The starting design is a nanobody modelled against a largely helical patch of a Sphingomonadaceae uracil-DNA glycosylase. All structures and binding effects here are model predictions, and experiments might show something different.

Target sequence: MNWASGKDLIDELAGISLANVFNPYRDRCQLHDLPNAPAIRRSNMETIMDAGLAAGADELWVGLELGAKGGRRTGLPLTDEVNLQTCGEYWSSPALARATSGAPVKEETARFVWKAMNGRAGRVFFWNAFPFHTHGPDGIKNRGHTPAEFACMPPILPWLVDALGVERIVALGRPAERALSRMRMPSRYVRHPGRGGGELFLKSI

Starting nanobody: QVQLVESGGALVQPGGSLRLSCAASGFTVSGKIARWYRQAPGKEREWVAGMFSSGPITSYEDSVKGRFTISRDDARNTVYLQMNSLKPEDTAVYYCNVYDGSHYWGQGTQVTVSS

A model of the two together, with the target as the first chain:
Amino acid sequence: MNWASGKDLIDELAGISLANVFNPYRDRCQLHDLPNAPAIRRSNMETIMDAGLAAGADELWVGLELGAKGGRRTGLPLTDEVNLQTCGEYWSSPALARATSGAPVKEETARFVWKAMNGRAGRVFFWNAFPFHTHGPDGIKNRGHTPAEFACMPPILPWLVDALGVERIVALGRPAERALSRMRMPSRYVRHPGRGGGELFLKSI
Amino acid sequence: QVQLVESGGALVQPGGSLRLSCAASGFTVSGKIARWYRQAPGKEREWVAGMFSSGPITSYEDSVKGRFTISRDDARNTVYLQMNSLKPEDTAVYYCNVYDGSHYWGQGTQVTVSS
């Protein structure tokens, strides 16, 4: 598989619909999303994908899935609404936009990830083993993706590692490390920065 | 045979300009990821400029932004790096890289900026 643009890649993702999976490039949350939120999130990710692939990266940081307070809202892995400007500056892509109304929402994971990026040598690109937000049947409880759900995904992550020219893959948390191992993609484990892990993450990243 | 060949490297004075070429044979550069890197003696190779997409999406390392321009001529199957306002710190061997499911590299072209 080989994609010619960020748009082509994200269009393929946007075509996927799975039960109890929120696809930020297709689905709209009725509570806080703007009417055109999926289009905004597609544009955000297409922009960062294009910039990243043009520049390449030294490291790829991989979380398990998009977070409800982060990538589900922004369309950007490991990036929440309060870090949209910082992300745009990092990639020289100032047009990243909010897809939601109301006050911007903070995510603990994104806070520590972007703190680690400050002053860091080398170029880092962000991704997830499963590129959507998974939830329970009532929409409340986060869960992990299933092998059947994963099988529905195009093989973006292996392609991305190769196309970016990544030398090092960093797994944020054991579930992400296990997902990468199943894909035969060796990684360096670090403590996931969420749920109180932020300082250990900062010490080991 | 797949091949990338860089050319256009030269000795120039500070403030001068050069245009580097990266001619591809055995595959097409249209719609592919193209990047320029440079390597000064004793230093790690560093990314300079890149382009991706069928549209004109380009990106530049901060120290060259506004001075260097990457472009592509699909009819000639060639990637370019226009370098203006050259500085001594731009002295390096410049390498072209094109990704088409595999990474293809040229052998490099020397740019020297010296008074």
């Amino acid at each position: 598989m080989n994609w010619a643009s960020g748009k082509d890649l994200i269009d393929e993702l946007a075509g996927i619909s799975l039960a109890n999976v929120f696809n930020p490039y297709r689905d709209r949350c009725q509570l806080h999303d703007l009417p055109n939120a999926p289009a905004i999130r597609r544009s955000n990710m297409e922009t960062i994908m294009d910039a990243g692939l043009a520049a390449g990266a030294d490291e790829l940081w991989v979380g398990l899935e998009l977070g409800a307070k982060g990538g589900r809202r922004t369309g950007l892995p490991l990036t929440d609404e309060v870090n949209l400007q910082t992300c745009g500056e990092y990639w020289s892509s100032p047009a990243l936009a909010r897809a939601t109304s109301g006050a911007p929402v903070k995510e603990e994971t994104a806070r520590f990830v972007w703190k680690a990026m400050n002053g860091r040598a080398g170029r880092v690109f962000f991704w997830n083993a499963f590129p959507f937000h998974t939830h329970g049947p009532d929409g409340i409880k986060n869960r992990g993706h299933t092998p059947a759900e994963f099988a529905c995904m195009p093989p973006i992550l292996p392609w991305l590692v190769d196309a970016l020219g990544v030398e090092r893959i960093v797994a944020l948390g054991r579930p992400a490390e296990r997902a990468l191992s199943r894909m035969r993609m060796p990684s360096r484990y670090v403590r996931h920065p969420g749920r109180g892990g932020g300082e250990l993450f900062l010490k080991s990243i | 045979q797949v091949q990338l060949v860089e050319s256009g490297g030269a000795l120039v004075q500070p403030g001068g300009s050069l245009r580097l070429s990266c001619a591809a044979s055995g595959f097409t550069v249209s719609g592919k990821i193209a990047r320029w890197y440079r390597q000064a003696p004793g230093k790690e190779r560093e990314w300079v400029a890149g382009m991706f997409s069928s549209g004109p999406i380009t990106s530049y390392e901060d120290s060259v932004k506004g001075r260097f321009t990457i472009s592509r001529d699909d009819a000639r199957n060639t990637v370019y790096l226009q370098m203006n306002s050259l500085k001594p710190e731009d002295t390096a061997v410049y390498y072209c890289n094109v990704y088409d499911g595999s990474h293809y590299w040229g052998q490099g072209t020397q740019v020297t900026v010296s008074s």

Numbering is sequential along each chain, not an antibody scheme. The nanobody's CDR1, CDR2 and framework Trp47 gather around target residues Asp50 to Ala55. CDR2 also reaches the target's Ala4 and Ser5, while CDR3 meets its Asp162 and Ala163. Each trial makes one edit to the parent sequence, meaning the best design so far.

## Trial 1: Position 50

Glycine 50 to tryptophan replaces a CDR2 residue that only grazes target Ala54. The predicted effect is strongly negative. The variant has no reliable placement, perhaps because there is no room for an indole here.

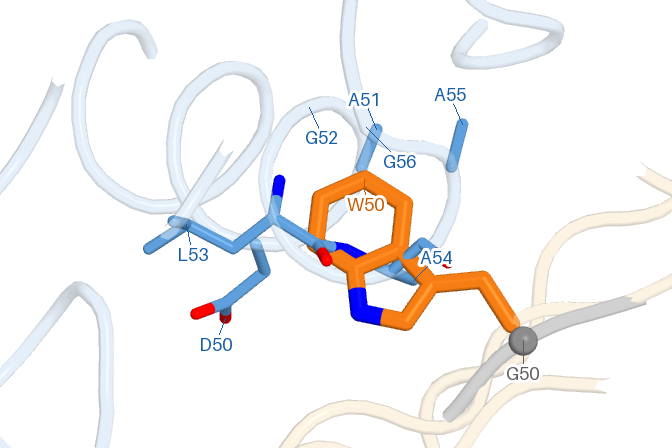
Glycine 50 (gray) to tryptophan (orange), overlaid on the parent's pose, with target Asp50 through Gly56 in blue. Each close-up shows one of several predicted models, with close polar atoms joined by dashes; the text counts only contacts that most of the models share.

## Trial 2: Position 99

In CDR3, tyrosine 99 to threonine removes a side chain that hydrogen-bonds to target Asp162 and rests against it and Ala163. Predicted binding is much weaker. No convincing pose emerges, and threonine is probably too short to cover that surface.

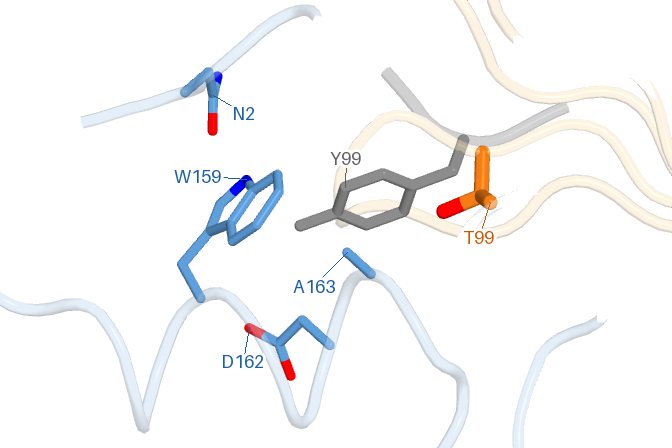
Tyrosine 99 to threonine, with target Trp159, Asp162 and Ala163.

## Trial 3: Position 33

Isoleucine 33 to phenylalanine alters the CDR1 residue lying against target Leu53. The edit is computed to be highly unfavorable. The pose becomes uncertain; a rigid ring may not fit where the branched chain sits.

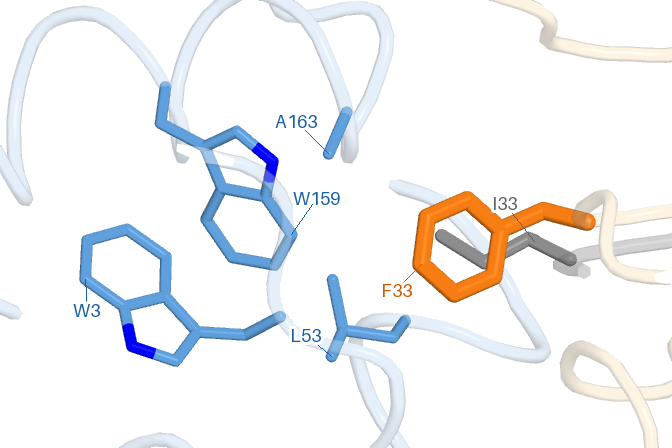
Isoleucine 33 to phenylalanine, near target Leu53 and Trp159.

## Trial 4: Position 52

Tyrosine differs from phenylalanine by one hydroxyl, and phenylalanine 52 to tyrosine adds it to a CDR2 ring touching target Ala4, Ser5, Asp50, Leu53 and Ala54. The variant is a far poorer predicted binder. It cannot be placed with confidence, possibly because the hydroxyl suits these partly nonpolar surroundings badly.

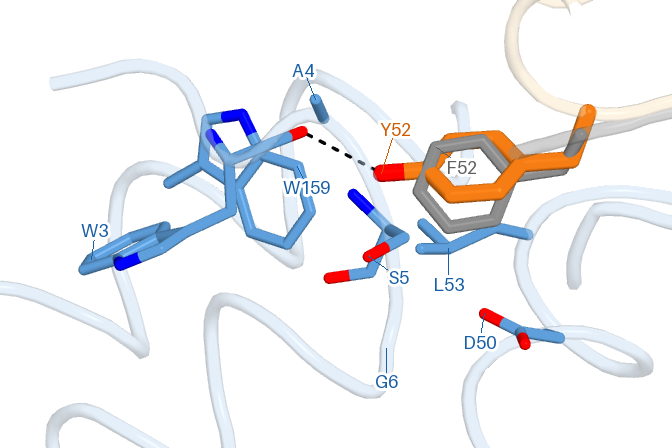
Phenylalanine 52 to tyrosine, among target Ala4, Ser5, Asp50 and Leu53.

## Trial 5: Position 100

Aspartate 100 to tyrosine changes a CDR3 residue in marginal contact with target Asn2. The modelled interface deteriorates sharply. No dependable pose remains, which so slight an original contact does not explain.

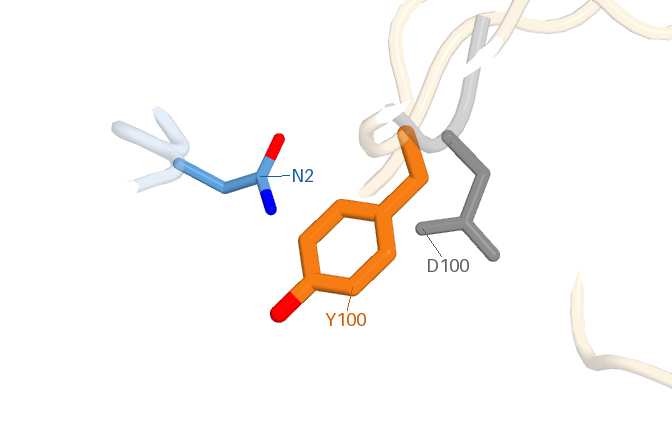
Aspartate 100 to tyrosine, beside target Asn2.

## Trial 6: Position 57

Isoleucine 57 to serine replaces a hydrophobic CDR2 side chain leaning on target Asp50. Predicted binding is much stronger, and the edit enters the parent sequence. Serine still touches Asp50 and now hydrogen-bonds to it. A small polar group is plausibly a better neighbor for a carboxylate than a bulky hydrocarbon.

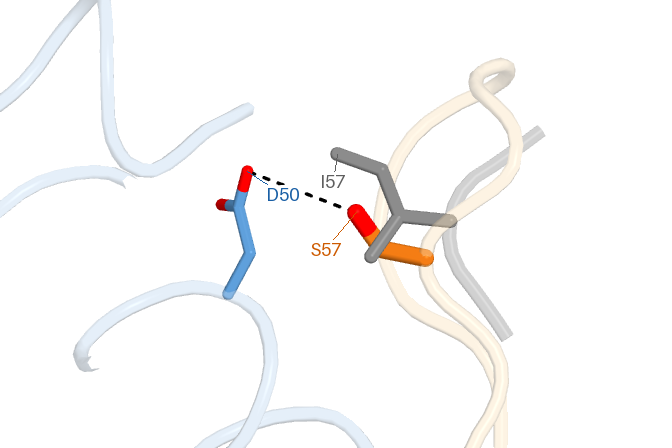
Isoleucine 57 to serine, beside target Asp50.

## Trial 7: Position 99

Tyrosine 99 to arginine trades the ring on target Asp162 and Ala163 for a cationic chain. The predicted effect is negative, and large. Yet arginine forms a salt bridge with Asp162, hydrogen-bonds to target Asn2 and touches Ala163, while binder Ile33 and Arg35 gain contacts with target Ala163 and Ala55, respectively. These gains do not explain the result; the aromatic ring may matter more than charge pairing.

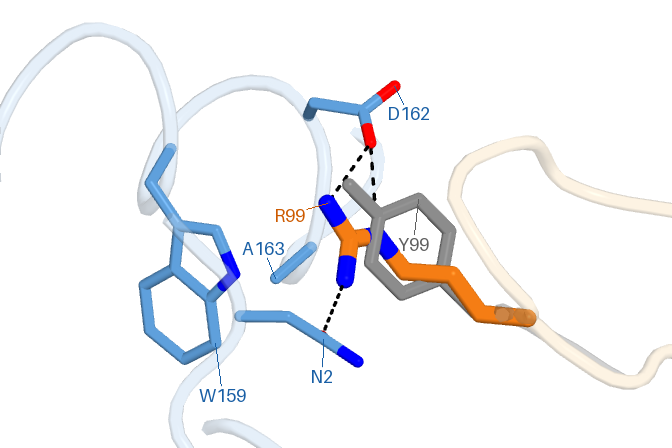
Tyrosine 99 to arginine, with target Asn2, Asp162 and Ala163.

## Trial 8: Position 99

Tyrosine 99 to lysine puts a flexible amine in place of the phenol bonded to target Asp162. This is computed to be very unfavorable. The complex is left unresolved, again suggesting that an opposite charge cannot substitute for tyrosine's shape.

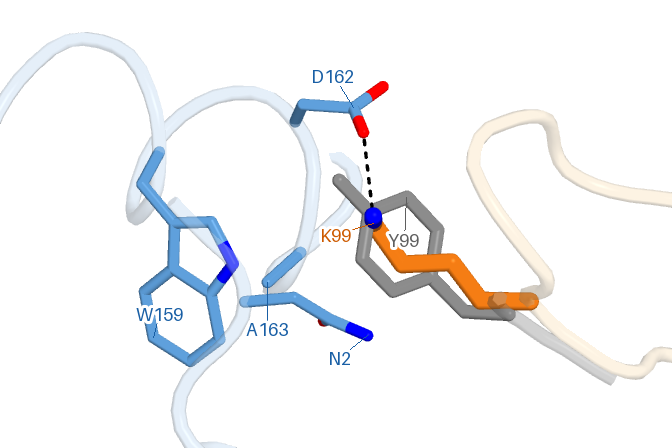
Tyrosine 99 to lysine, with target Trp159, Asp162 and Ala163.

## Trial 9: Position 57

Serine 57 to aspartate changes the hydrogen-bond partner of target Asp50. Predicted binding is far weaker. The nanobody finds no clear position, and repulsion between neighboring carboxylates is a likely contributor.

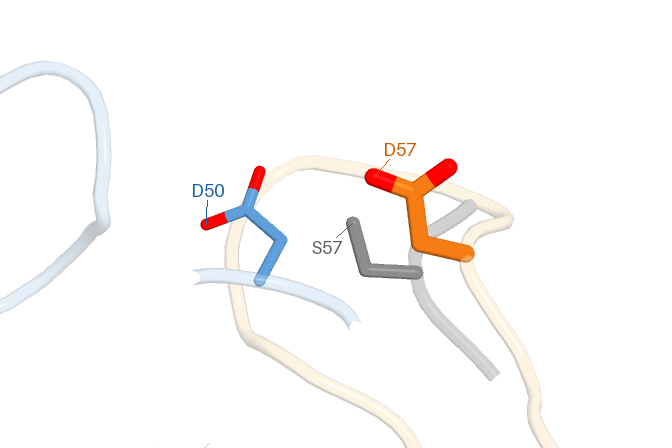
Serine 57 to aspartate, beside target Asp50.

## Trial 10: Position 57

Serine 57 to asparagine swaps the hydroxyl bonded to target Asp50 for a neutral amide. The result is a much poorer predicted binder, with no trustworthy pose. Polarity alone seems insufficient here, and serine's small size may count.

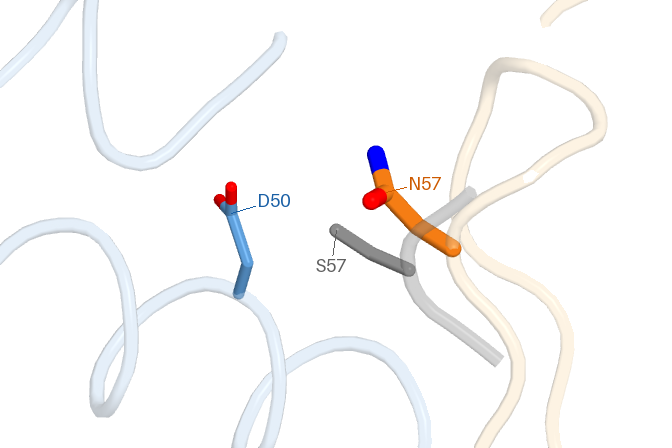
Serine 57 to asparagine, beside target Asp50.

## Trial 11: Position 52

Phenylalanine 52 to tryptophan enlarges the ring that sits among target Ala4, Ser5, Asp50, Leu53 and Ala54. The modelled interface improves, so Trp52 joins Ser57 in the parent sequence. The indole gives up Ala54 but adds target Trp3, Gly6, Met49 and Trp159, and hydrogen-bonds to the Ala4 backbone. Binder Ile33 now reaches Trp159 too. Tryptophan probably fills the space between the target's N-terminal segment and neighboring helices more completely.

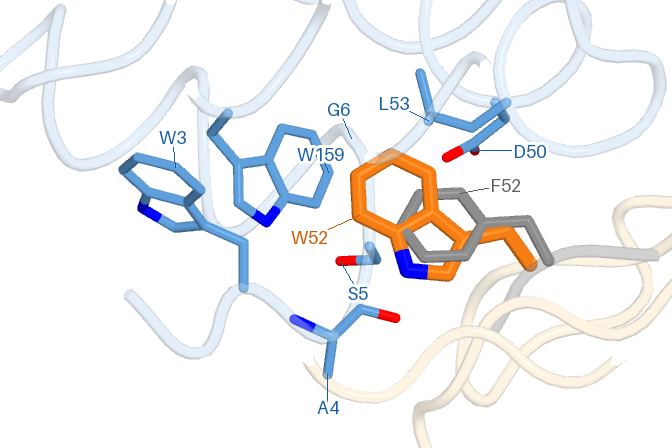
Phenylalanine 52 to tryptophan, among target Trp3, Ala4, Leu53 and Trp159.

## Trial 12: Position 57

Serine 57 to tryptophan places an indole where the hydroxyl meets target Asp50. The predicted effect is strongly negative. Tryptophan also touches and hydrogen-bonds to Asp50, so the contacts do not account for the loss, though bulk might.

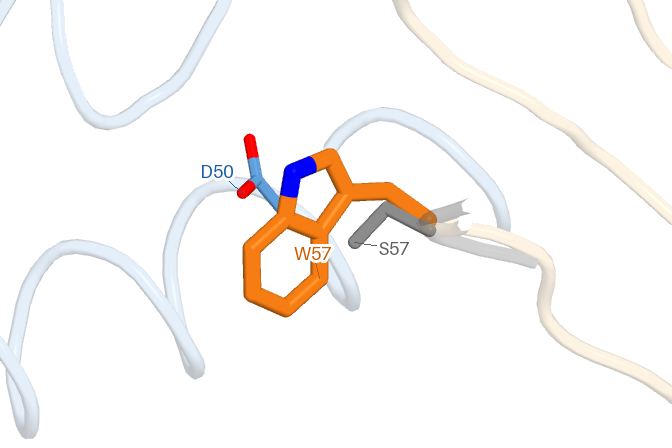
Serine 57 to tryptophan, beside target Asp50.

## Trial 13: Position 50

Glycine 50 to tryptophan returns, now alongside binder Trp52 and Ser57, with the glycine still just brushing target Ala54. Predicted binding is much weaker. The placement is again doubtful, consistent with too little space at this position.

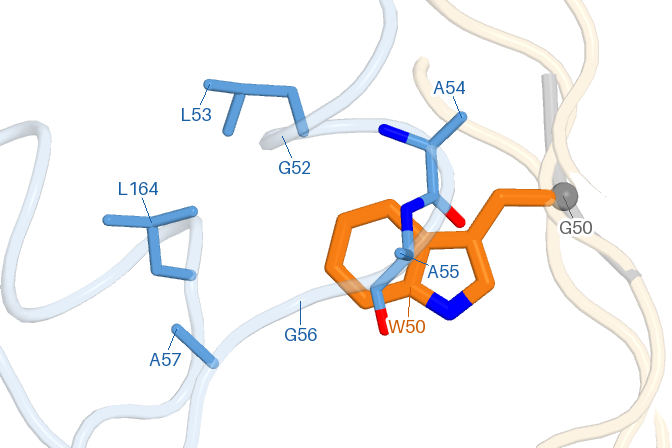
Glycine 50 to tryptophan, overlaid on the parent's pose, with target Gly52 through Ala57 and Leu164.

## Trial 14: Position 33

Isoleucine 33 to glutamate puts a charge where the binder contacts target Leu53 and Trp159. The modelled interface deteriorates badly, leaving no well-defined pose. Burying a carboxylate against these hydrophobic side chains is probably costly.

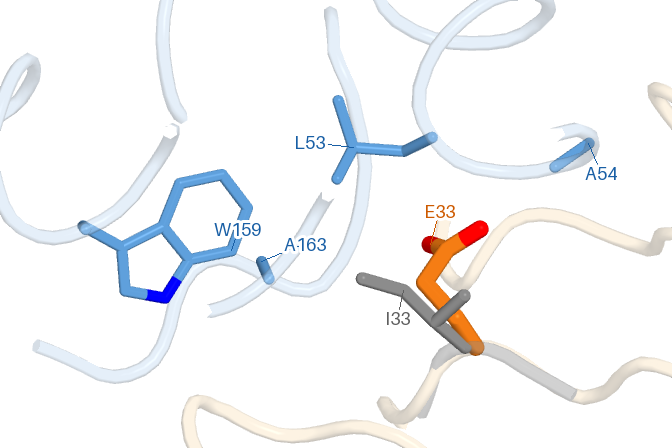
Isoleucine 33 to glutamate, overlaid on the parent's pose, near target Leu53 and Trp159.

## Trial 15: Position 35

Arginine 35 to valine shortens a CDR1 residue that touches target Ala54 and hydrogen-bonds to the backbone of Leu53, Ala54 and Ala163. The edit is computed to be highly unfavorable. No reliable complex results, plausibly because valine has neither the reach nor the donors to bridge the two helices.

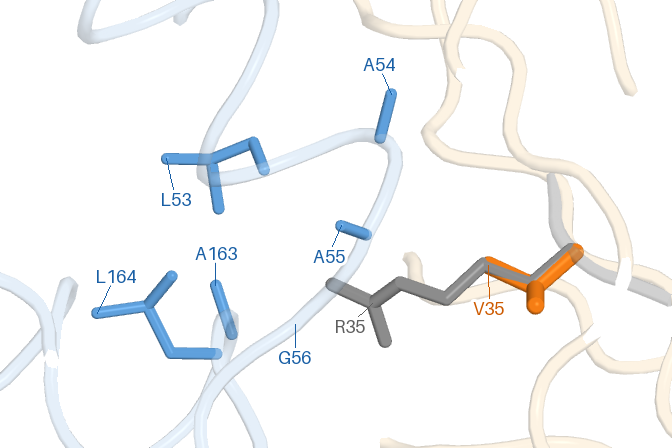
Arginine 35 to valine, overlaid on the parent's pose, with target Leu53, Ala54 and Ala163.

## Trial 16: Position 52

Tryptophan 52 to tyrosine exchanges the ring spanning target Trp3 through Gly6, Met49, Asp50, Leu53 and Trp159. This makes a far poorer predicted binder. Tyrosine hydrogen-bonds to the target backbone at Trp3 and Ser5 but no longer reaches Gly6, Met49 or Trp159. Binder Ile33 also loses Trp159, and binder Trp47 its packing against target Ala54. The new hydrogen bonds apparently cannot repay the lost nonpolar contact.

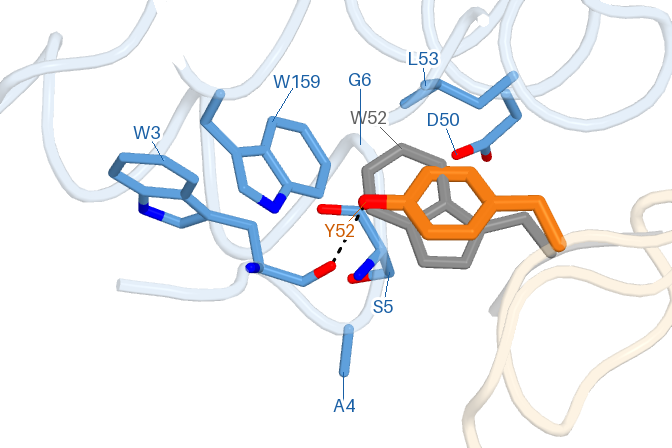
Tryptophan 52 to tyrosine, among target Trp3, Ser5, Leu53 and Trp159.

## Trial 17: Position 59

Serine 59 to phenylalanine enlarges a CDR2 residue that only skims target Ala51 and Ala54. The predicted effect is positive, and the edit is kept. The ring lies against both alanines and target Asp50, and binder His103 gains contact with target Ala163. Binder Ser57 loses its hold on Asp50, hydrogen bond included. Covering the small side chains of this helix face seems to outweigh that loss.

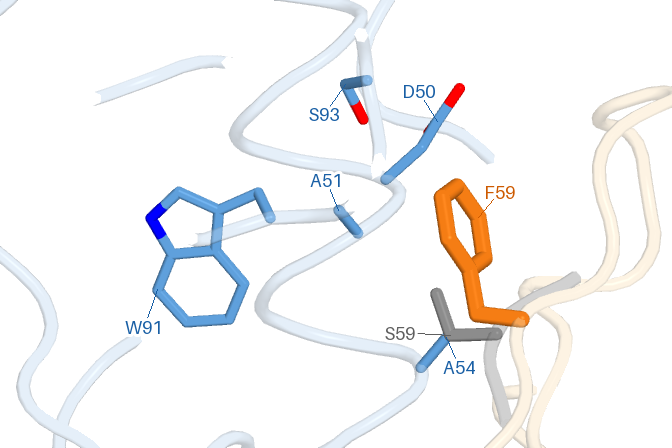
Serine 59 to phenylalanine, with target Asp50, Ala51 and Ala54.

## The final design

The best design combines isoleucine 57 to serine, phenylalanine 52 to tryptophan and serine 59 to phenylalanine. It is a far better predicted binder than the starting design, and its interface is modelled with confidence.

Final nanobody: QVQLVESGGALVQPGGSLRLSCAASGFTVSGKIARWYRQAPGKEREWVAGMWSSGPSTFYEDSVKGRFTISRDDARNTVYLQMNSLKPEDTAVYYCNVYDGSHYWGQGTQVTVSS

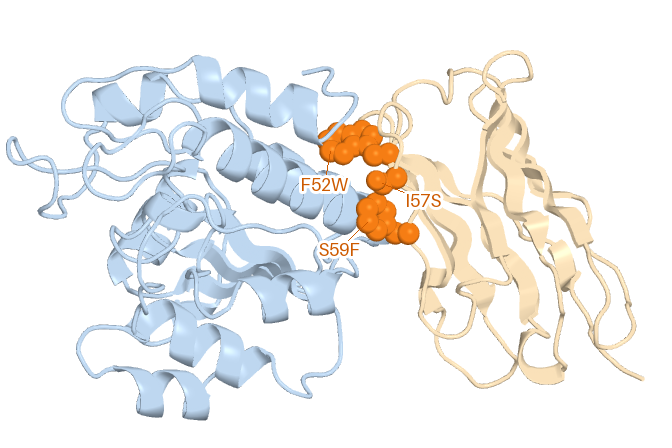
The final complex, with the target pale blue, the binder pale orange and the edited side chains as orange spheres.

## What this target wants

The predictions favor aromatic cover of the target's helices, supported by hydrogen bonds to its backbone. Binder position 52 does best with tryptophan, which reaches from target Trp3 and Ala4 to Leu53 and Trp159. Position 59 benefits from phenylalanine over target Ala51 and Ala54, and position 99 prefers tyrosine against target Asp162 and Ala163. Position 33 favors aliphatic isoleucine, and position 35 the long reach of arginine to the backbone of target Leu53 and Ala163. Small serine does best at 57, although its hydrogen bond is absent from the final model. Binder Trp47, Ser54, Lys65 and His103 add hydrogen bonds, but their importance is untested.

The predictions argue against tryptophan at binder position 50, tyrosine at 52 or 100, phenylalanine or glutamate at 33, valine at 35, larger or acidic residues at 57, and threonine or a basic residue at 99. Here they tend to favor a well-fitting side chain over one that merely adds a hydrogen bond or salt bridge.